# A nanobody against a bacterial antibiotic acetyltransferase

The target is a bacterial antibiotic acetyltransferase: MLLKEYLKRWMWFKKKVKVMPGTIINGNTTIGFNSYVGYNCIISWSTIGNYVSIANNVNIGHGEHLTNDISTNVFFYKDKSVLTQLPIVIEDDVWIGTGAIILRGLKVGRGAIIGAGAVVTKDVPPYAIVVGVPARILRYRFDSSCILNIEKTSWWNLDVDEANKVIEKLREENIE

Our starting nanobody, numbered sequentially along its chain: EVQLVESGGGLVQAGGSLRLSCVASGITIGDHLLAWYRQPPGNERDWVATILLSSTYYADSVKGRFTVSRDNAKNTLYLQMNSLEPEDTATYYCWDQADNIWGQGTLVTVSS

All the structures and binding effects we discuss are computed predictions, and none is a measurement.

## 1. Ser55→Arg + Tyr57→Ile

With Ser55→Arg + Tyr57→Ile, both in the binder's CDR2 loop, the predicted bond with the target is weaker than in our baseline, the starting design. Ser55 only grazes the target's Glu91 and Lys107. Tyr57, though, hydrogen-bonds to target Glu91 and lies against it, Lys107, Gly109, Pro125 and Pro126. The variant has no reliable pose, so we cannot read its contacts. Losing the tyrosine is a plausible cause, but the two mutations are not separated.

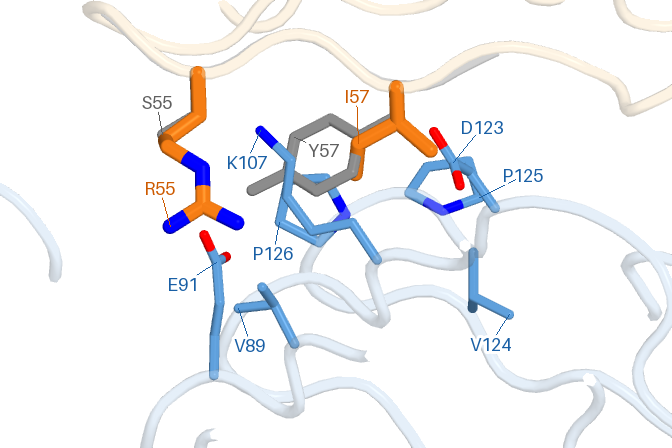
Ser55→Arg + Tyr57→Ile overlaid on the earlier pose, with old side chains gray, new ones orange, and target residues, including Glu91, Lys107 and Pro125, blue. Only one of the repeated predictions is pictured each time, with dashes for its possible hydrogen bonds; only those that persist from model to model count as bonds in the text.

## 2. Tyr57→Met

On its own, Tyr57→Met looks like a worse binder than the baseline in the prediction, again without a dependable pose. Methionine is hydrophobic and flexible, but it has neither a flat ring to rest against the target's prolines nor a hydroxyl to offer target Glu91. Greasy bulk alone seems insufficient here.

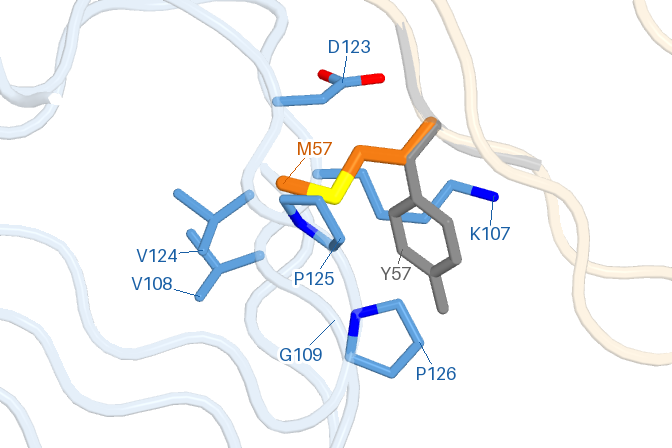
Tyr57→Met overlaid on the earlier pose, near target Lys107, Pro125 and Pro126.

## 3. Gln97→His

Over in CDR3, the computed effect of Gln97→His on binding is favorable. The glutamine packs against target Tyr140 and hydrogen-bonds to the backbone of target Phe142. Histidine keeps both contacts and adds the target's Asp143 and Ser144, while binder Tyr57 picks up target Asp123. Presumably the ring covers more surface without giving up the hydrogen bond. We carry His97 into a new baseline.

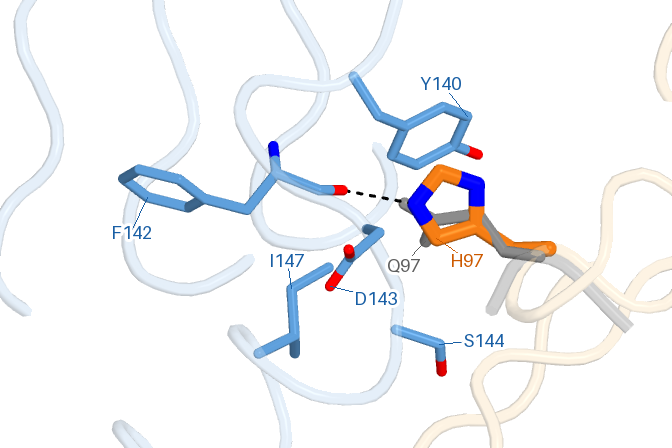
Gln97→His with target Tyr140, Phe142, Asp143 and Ser144.

## 4. Leu52→Thr + Tyr57→Asn

For Leu52→Thr + Tyr57→Asn, the model expects binding to fall sharply. Leu52, in CDR2, sits against the target's Pro126, Tyr127, Ile147 and Glu151, bridging a loop and a helix. Both replacements are smaller and polar, so two broad packing surfaces probably shrink at once. No trustworthy pose emerges, and this step cannot divide the cost between them.

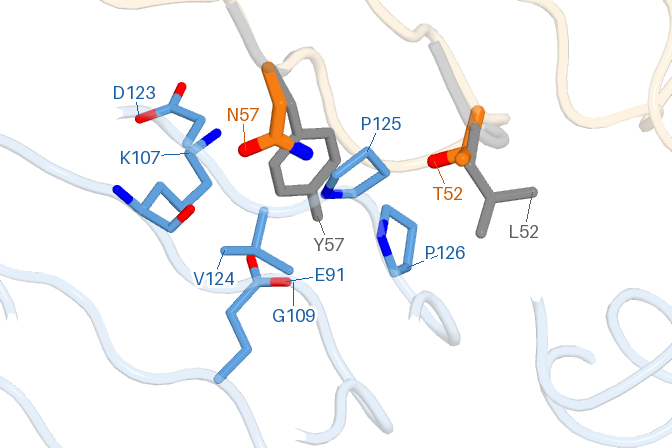
Leu52→Thr + Tyr57→Asn overlaid on the earlier pose, near target Glu91, Pro125 and Pro126.

## 5. Leu52→Ile

Should we make just Leu52→Ile, recognition of the target is predicted to deteriorate badly, with no settled pose. Notice that size and hydrophobicity hardly change. Isoleucine branches closer to the backbone, however, so we can infer that the patch around target Tyr127 and Ile147 depends on leucine's particular shape.

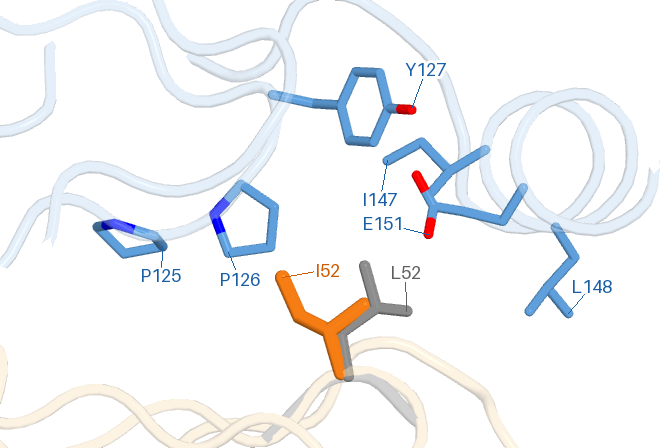
Leu52→Ile overlaid on the earlier pose, near target Pro126, Tyr127, Ile147 and Glu151.

## 6. Tyr57→Ala

In the Tyr57→Ala variant, the modelled bond with the target is far weaker than in the baseline, and the binder's placement is uncertain. A lone methyl group cannot span the surface from target Glu91 to Pro126 or supply a side-chain hydrogen bond. As with methionine, the tyrosine's ring and hydroxyl are probably what is missing.

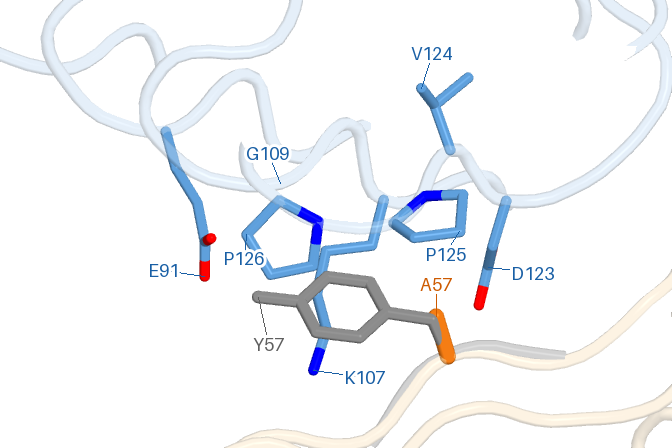
Tyr57→Ala overlaid on the earlier pose, near target Glu91, Lys107 and Pro126.

## 7. Leu53→Pro + Thr56→Ser

The Leu53→Pro + Thr56→Ser variant looks like a much worse binder in the model, which cannot place it with confidence. In the baseline's CDR2, Leu53 leans on target Glu151, and the backbone of Thr56 hydrogen-bonds to target Lys107. Serine could in principle keep that bond, whereas proline restricts the backbone and might distort the loop. Neither mutation is tested alone, so that remains a guess.

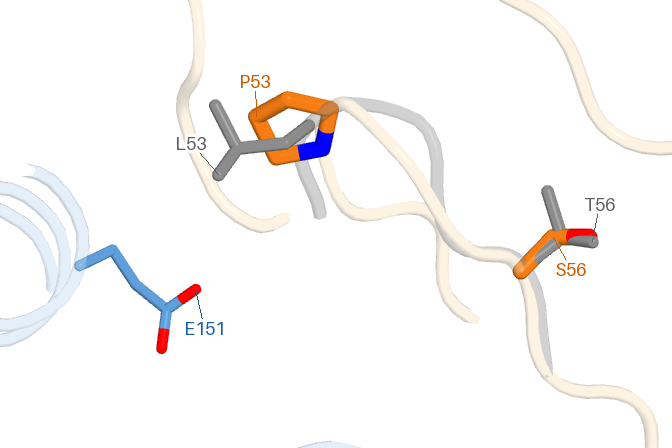
Leu53→Pro + Thr56→Ser overlaid on the earlier pose, near target Glu151.

## 8. Thr50→Asn

The calculation rates the effect of Thr50→Asn on binding as strongly unfavorable. Thr50, at the start of CDR2, rests on target Pro125. The asparagine variant gives us no firm pose, but its polar amide may fit against a proline ring less well than threonine's compact, methyl-bearing branch.

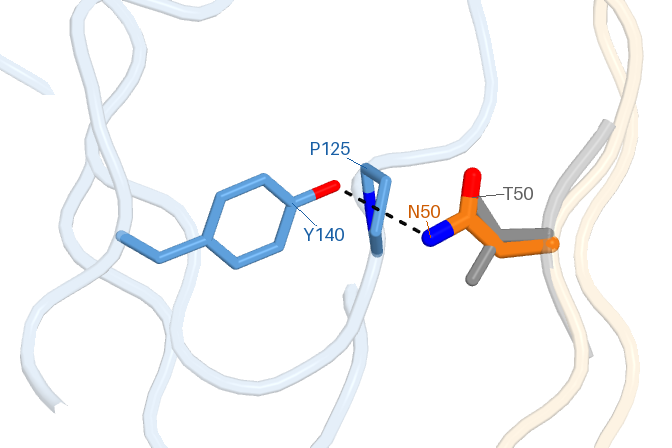
Thr50→Asn with target Pro125 and Tyr140.

## 9. Tyr58→Asn

With Tyr58→Asn, the model expects binding to fall, and the pose becomes unreliable. This CDR2 residue hydrogen-bonds to target Asp123 through its backbone, including a bond from main chain to main chain. Asparagine has those same backbone atoms, so the contacts don't explain the loss. Perhaps the aromatic ring helps hold this stretch in position.

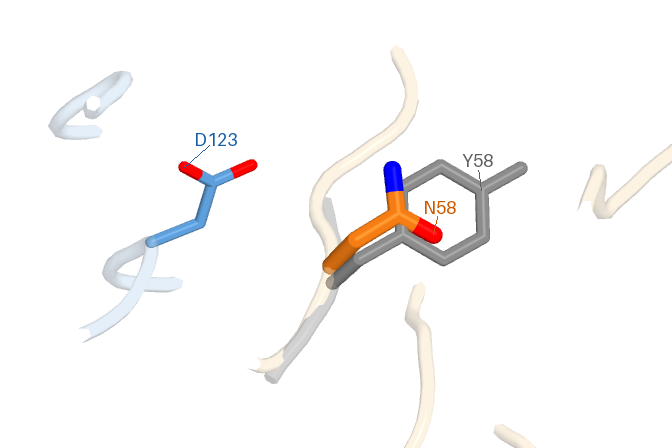
Tyr58→Asn with target Asp123.

## 10. Leu33→Thr

If we make Leu33→Thr in CDR1, predicted recognition of the target deteriorates greatly. Leu33 packs against target Tyr140, and in the starting design its backbone hydrogen-bonds to target Ser144. We have no convincing pose for the variant, but the shorter, more polar threonine probably covers the target's aromatic ring poorly.

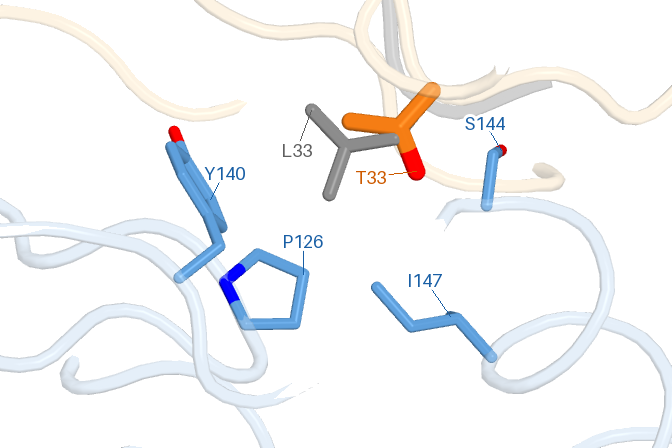
Leu33→Thr overlaid on the earlier pose, near target Tyr140 and Ser144.

## 11. Thr50→Leu

With Thr50→Leu, the computed bond with the target is far weaker than in the baseline, and no clear pose is found. Leucine is hydrophobic, which ought to suit target Pro125. Yet both it and asparagine are larger than threonine and lack its branch next to the backbone, suggesting a tight space where shape matters.

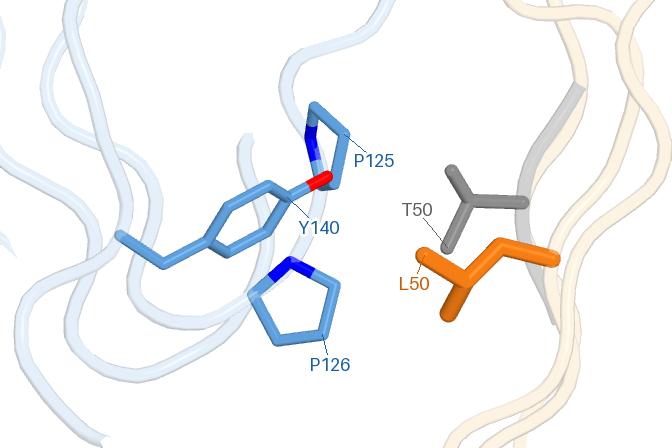
Thr50→Leu with target Pro125, Pro126 and Tyr140.

## 12. Asp31→Tyr

Asp31→Tyr, in CDR1, looks like a far worse binder in the prediction. The baseline's aspartate only brushes Leu148 on the target's helix, and the variant cannot be placed reliably. So slight a contact doesn't explain so large a loss, although a bulky ring could crowd the helix or disturb CDR1.

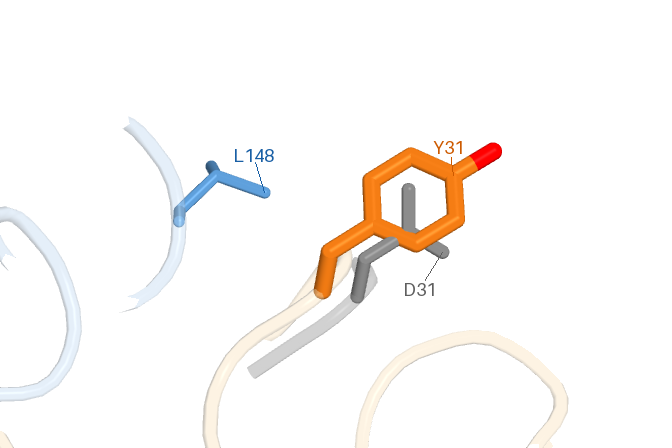
Asp31→Tyr with target Leu148.

## 13. Leu33→Ala + Leu52→Gly

For Leu33→Ala + Leu52→Gly, the predicted effect on binding is heavily unfavorable, with no credible pose. We strip away most of the side chain that meets target Tyr140, and all of the one that meets target Pro126, Tyr127, Ile147 and Glu151. Lost hydrophobic packing is the likely reason, in line with the single mutations at both positions.

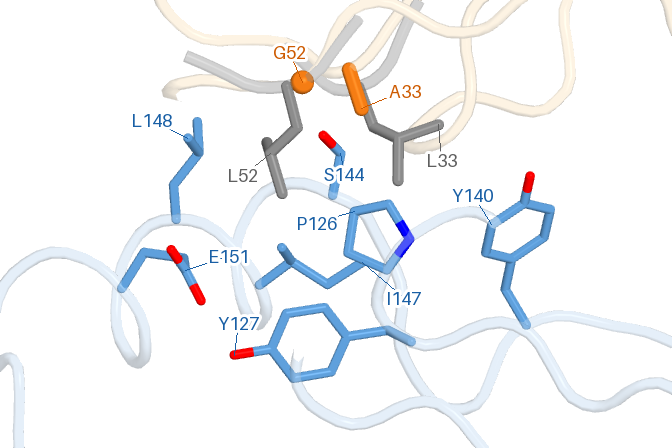
Leu33→Ala + Leu52→Gly overlaid on the earlier pose, near target Tyr127, Tyr140 and Ile147.

## 14. Tyr58→Phe + Ala59→Thr

For Tyr58→Phe + Ala59→Thr in CDR2, the model expects binding to rise substantially. Phe58 makes the same backbone hydrogen bonds to target Asp123, and Thr59, like the alanine, only skims target Lys122. The contacts leave the gain unexplained, and neither mutation can take the credit alone. Unlike asparagine, phenylalanine preserves the ring, while threonine may favor an extended backbone. Both join His97 in the baseline.

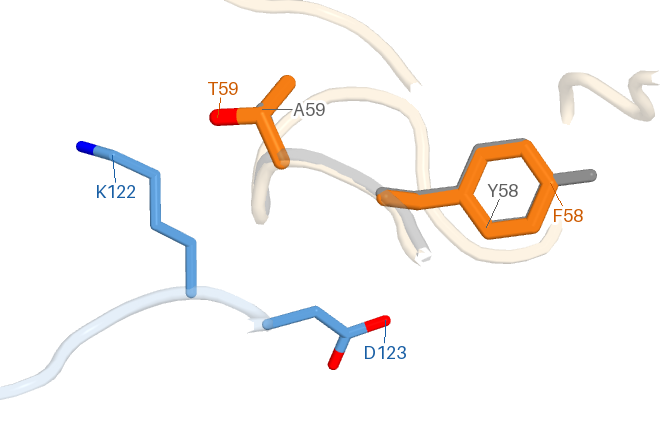
Tyr58→Phe + Ala59→Thr with target Lys122 and Asp123.

## 15. Asp96→Glu

Should we make Asp96→Glu in CDR3, recognition of the target is expected to continue essentially unaltered. The aspartate has no lasting contact with the target, and the longer glutamate only just reaches target Ser144. The same charge at the edge of the interface apparently changes little, so the baseline keeps Asp96.

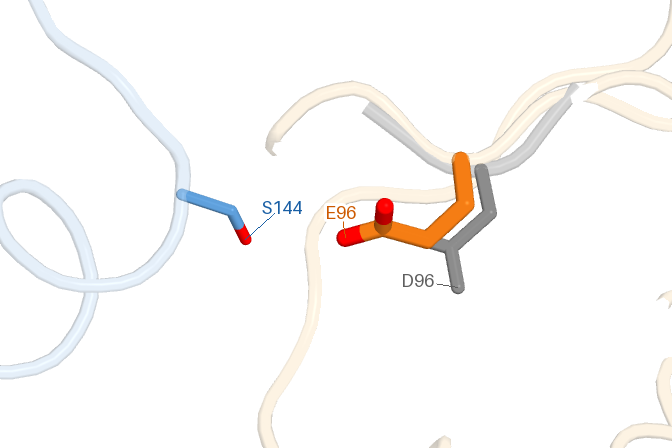
Asp96→Glu with target Ser144.

## 16. Thr50→Leu

When Thr50→Leu is made on the baseline that now carries Phe58 and Thr59, the predicted bond is again far weaker, and the pose again uncertain. Those changes further along CDR2 do not seem to make room for leucine where threonine meets target Pro125.

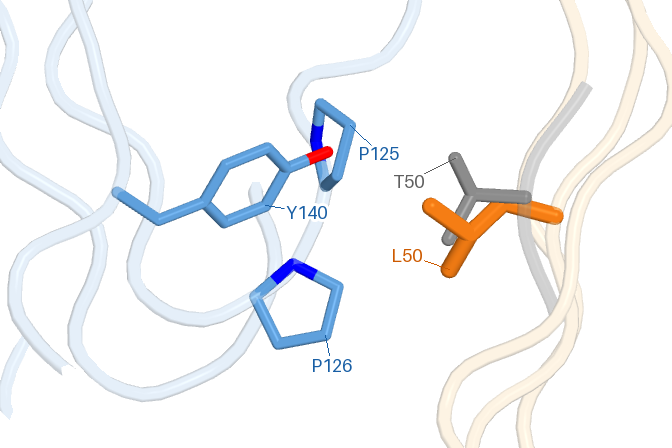
Thr50→Leu with the target's Pro125, Pro126 and Tyr140.

## 17. Thr50→Asn + Tyr57→Gln

Thr50→Asn + Tyr57→Gln looks like a much poorer binder than the baseline in the model, with no pose we can trust. Both original residues touch target Pro125. Glutamine could donate a hydrogen bond to target Glu91, but it lacks tyrosine's broad face. Asn50 alone is already very costly in step 8, so we cannot tell what Gln57 adds.

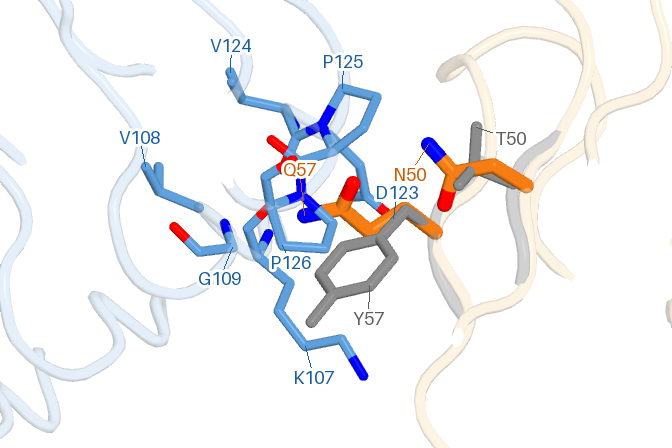
Thr50→Asn + Tyr57→Gln overlaid on the earlier pose, near target Lys107, Pro125 and Pro126.

## 18. Leu53→Arg

The computed effect of Leu53→Arg, in CDR2, is favorable. Leucine merely packs against target Glu151. Arginine keeps that packing, forms a salt bridge with the glutamate and hydrogen-bonds to its backbone, so matching the charge is the likely benefit. Meanwhile, binder His97 trades target Ser144 for Ile147, and binder Ala98 gains target Ser145. We keep Arg53.

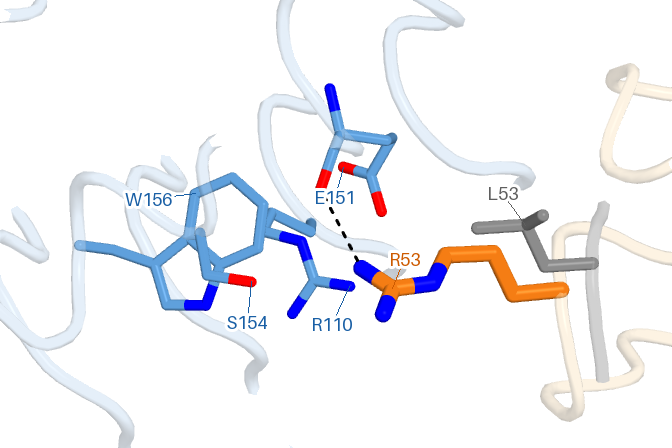
Leu53→Arg with target Glu151, Arg110, Ser154 and Trp156.

## What this target wants

Our best design carries Leu53→Arg + Tyr58→Phe + Ala59→Thr + Gln97→His. It is predicted to bind far better than the start, with a confidently modelled interface.

Here is its sequence: EVQLVESGGGLVQAGGSLRLSCVASGITIGDHLLAWYRQPPGNERDWVATILRSSTYFTDSVKGRFTVSRDNAKNTLYLQMNSLEPEDTATYYCWDHADNIWGQGTLVTVSS

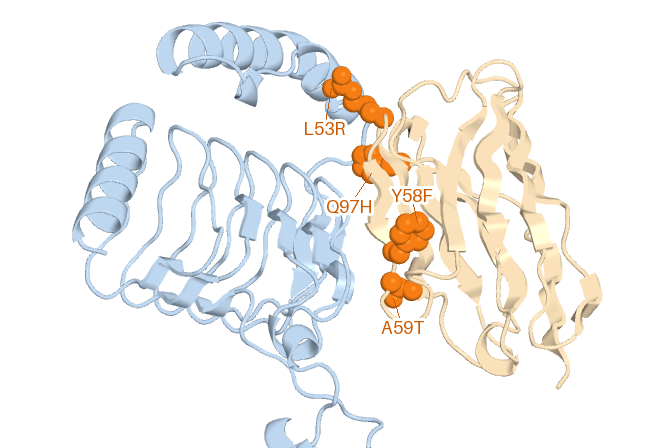
The whole final complex, with the target pale blue, the binder pale orange and the side chains that differ from the start as orange spheres.

The predictions favor a closely fitted CDR2 around the target's Pro125 and Pro126: compact threonine at binder position 50, leucine at 52, and tyrosine at 57 to reach target Glu91. They favor positively charged arginine at 53, facing target Glu151, and an aromatic residue at 58, best as phenylalanine paired with Thr59, with the backbone bonded to target Asp123.

Around target Tyr140, they favor the binder's hydrophobic Leu33 and its His97, whose ring combines packing with a hydrogen bond. Binder Trp95 also packs there, while framework Trp47, Asp60 and Lys63 meet the target around Lys122 and Asp123, with Lys63 forming a salt bridge. These four are never mutated, so their importance is untested.

The predictions argue against shrinking the binder's Leu33, shrinking or rebranching Leu52, enlarging Thr50, removing the rings at 57 or 58, putting tyrosine at 31, and combining Pro53 with Ser56.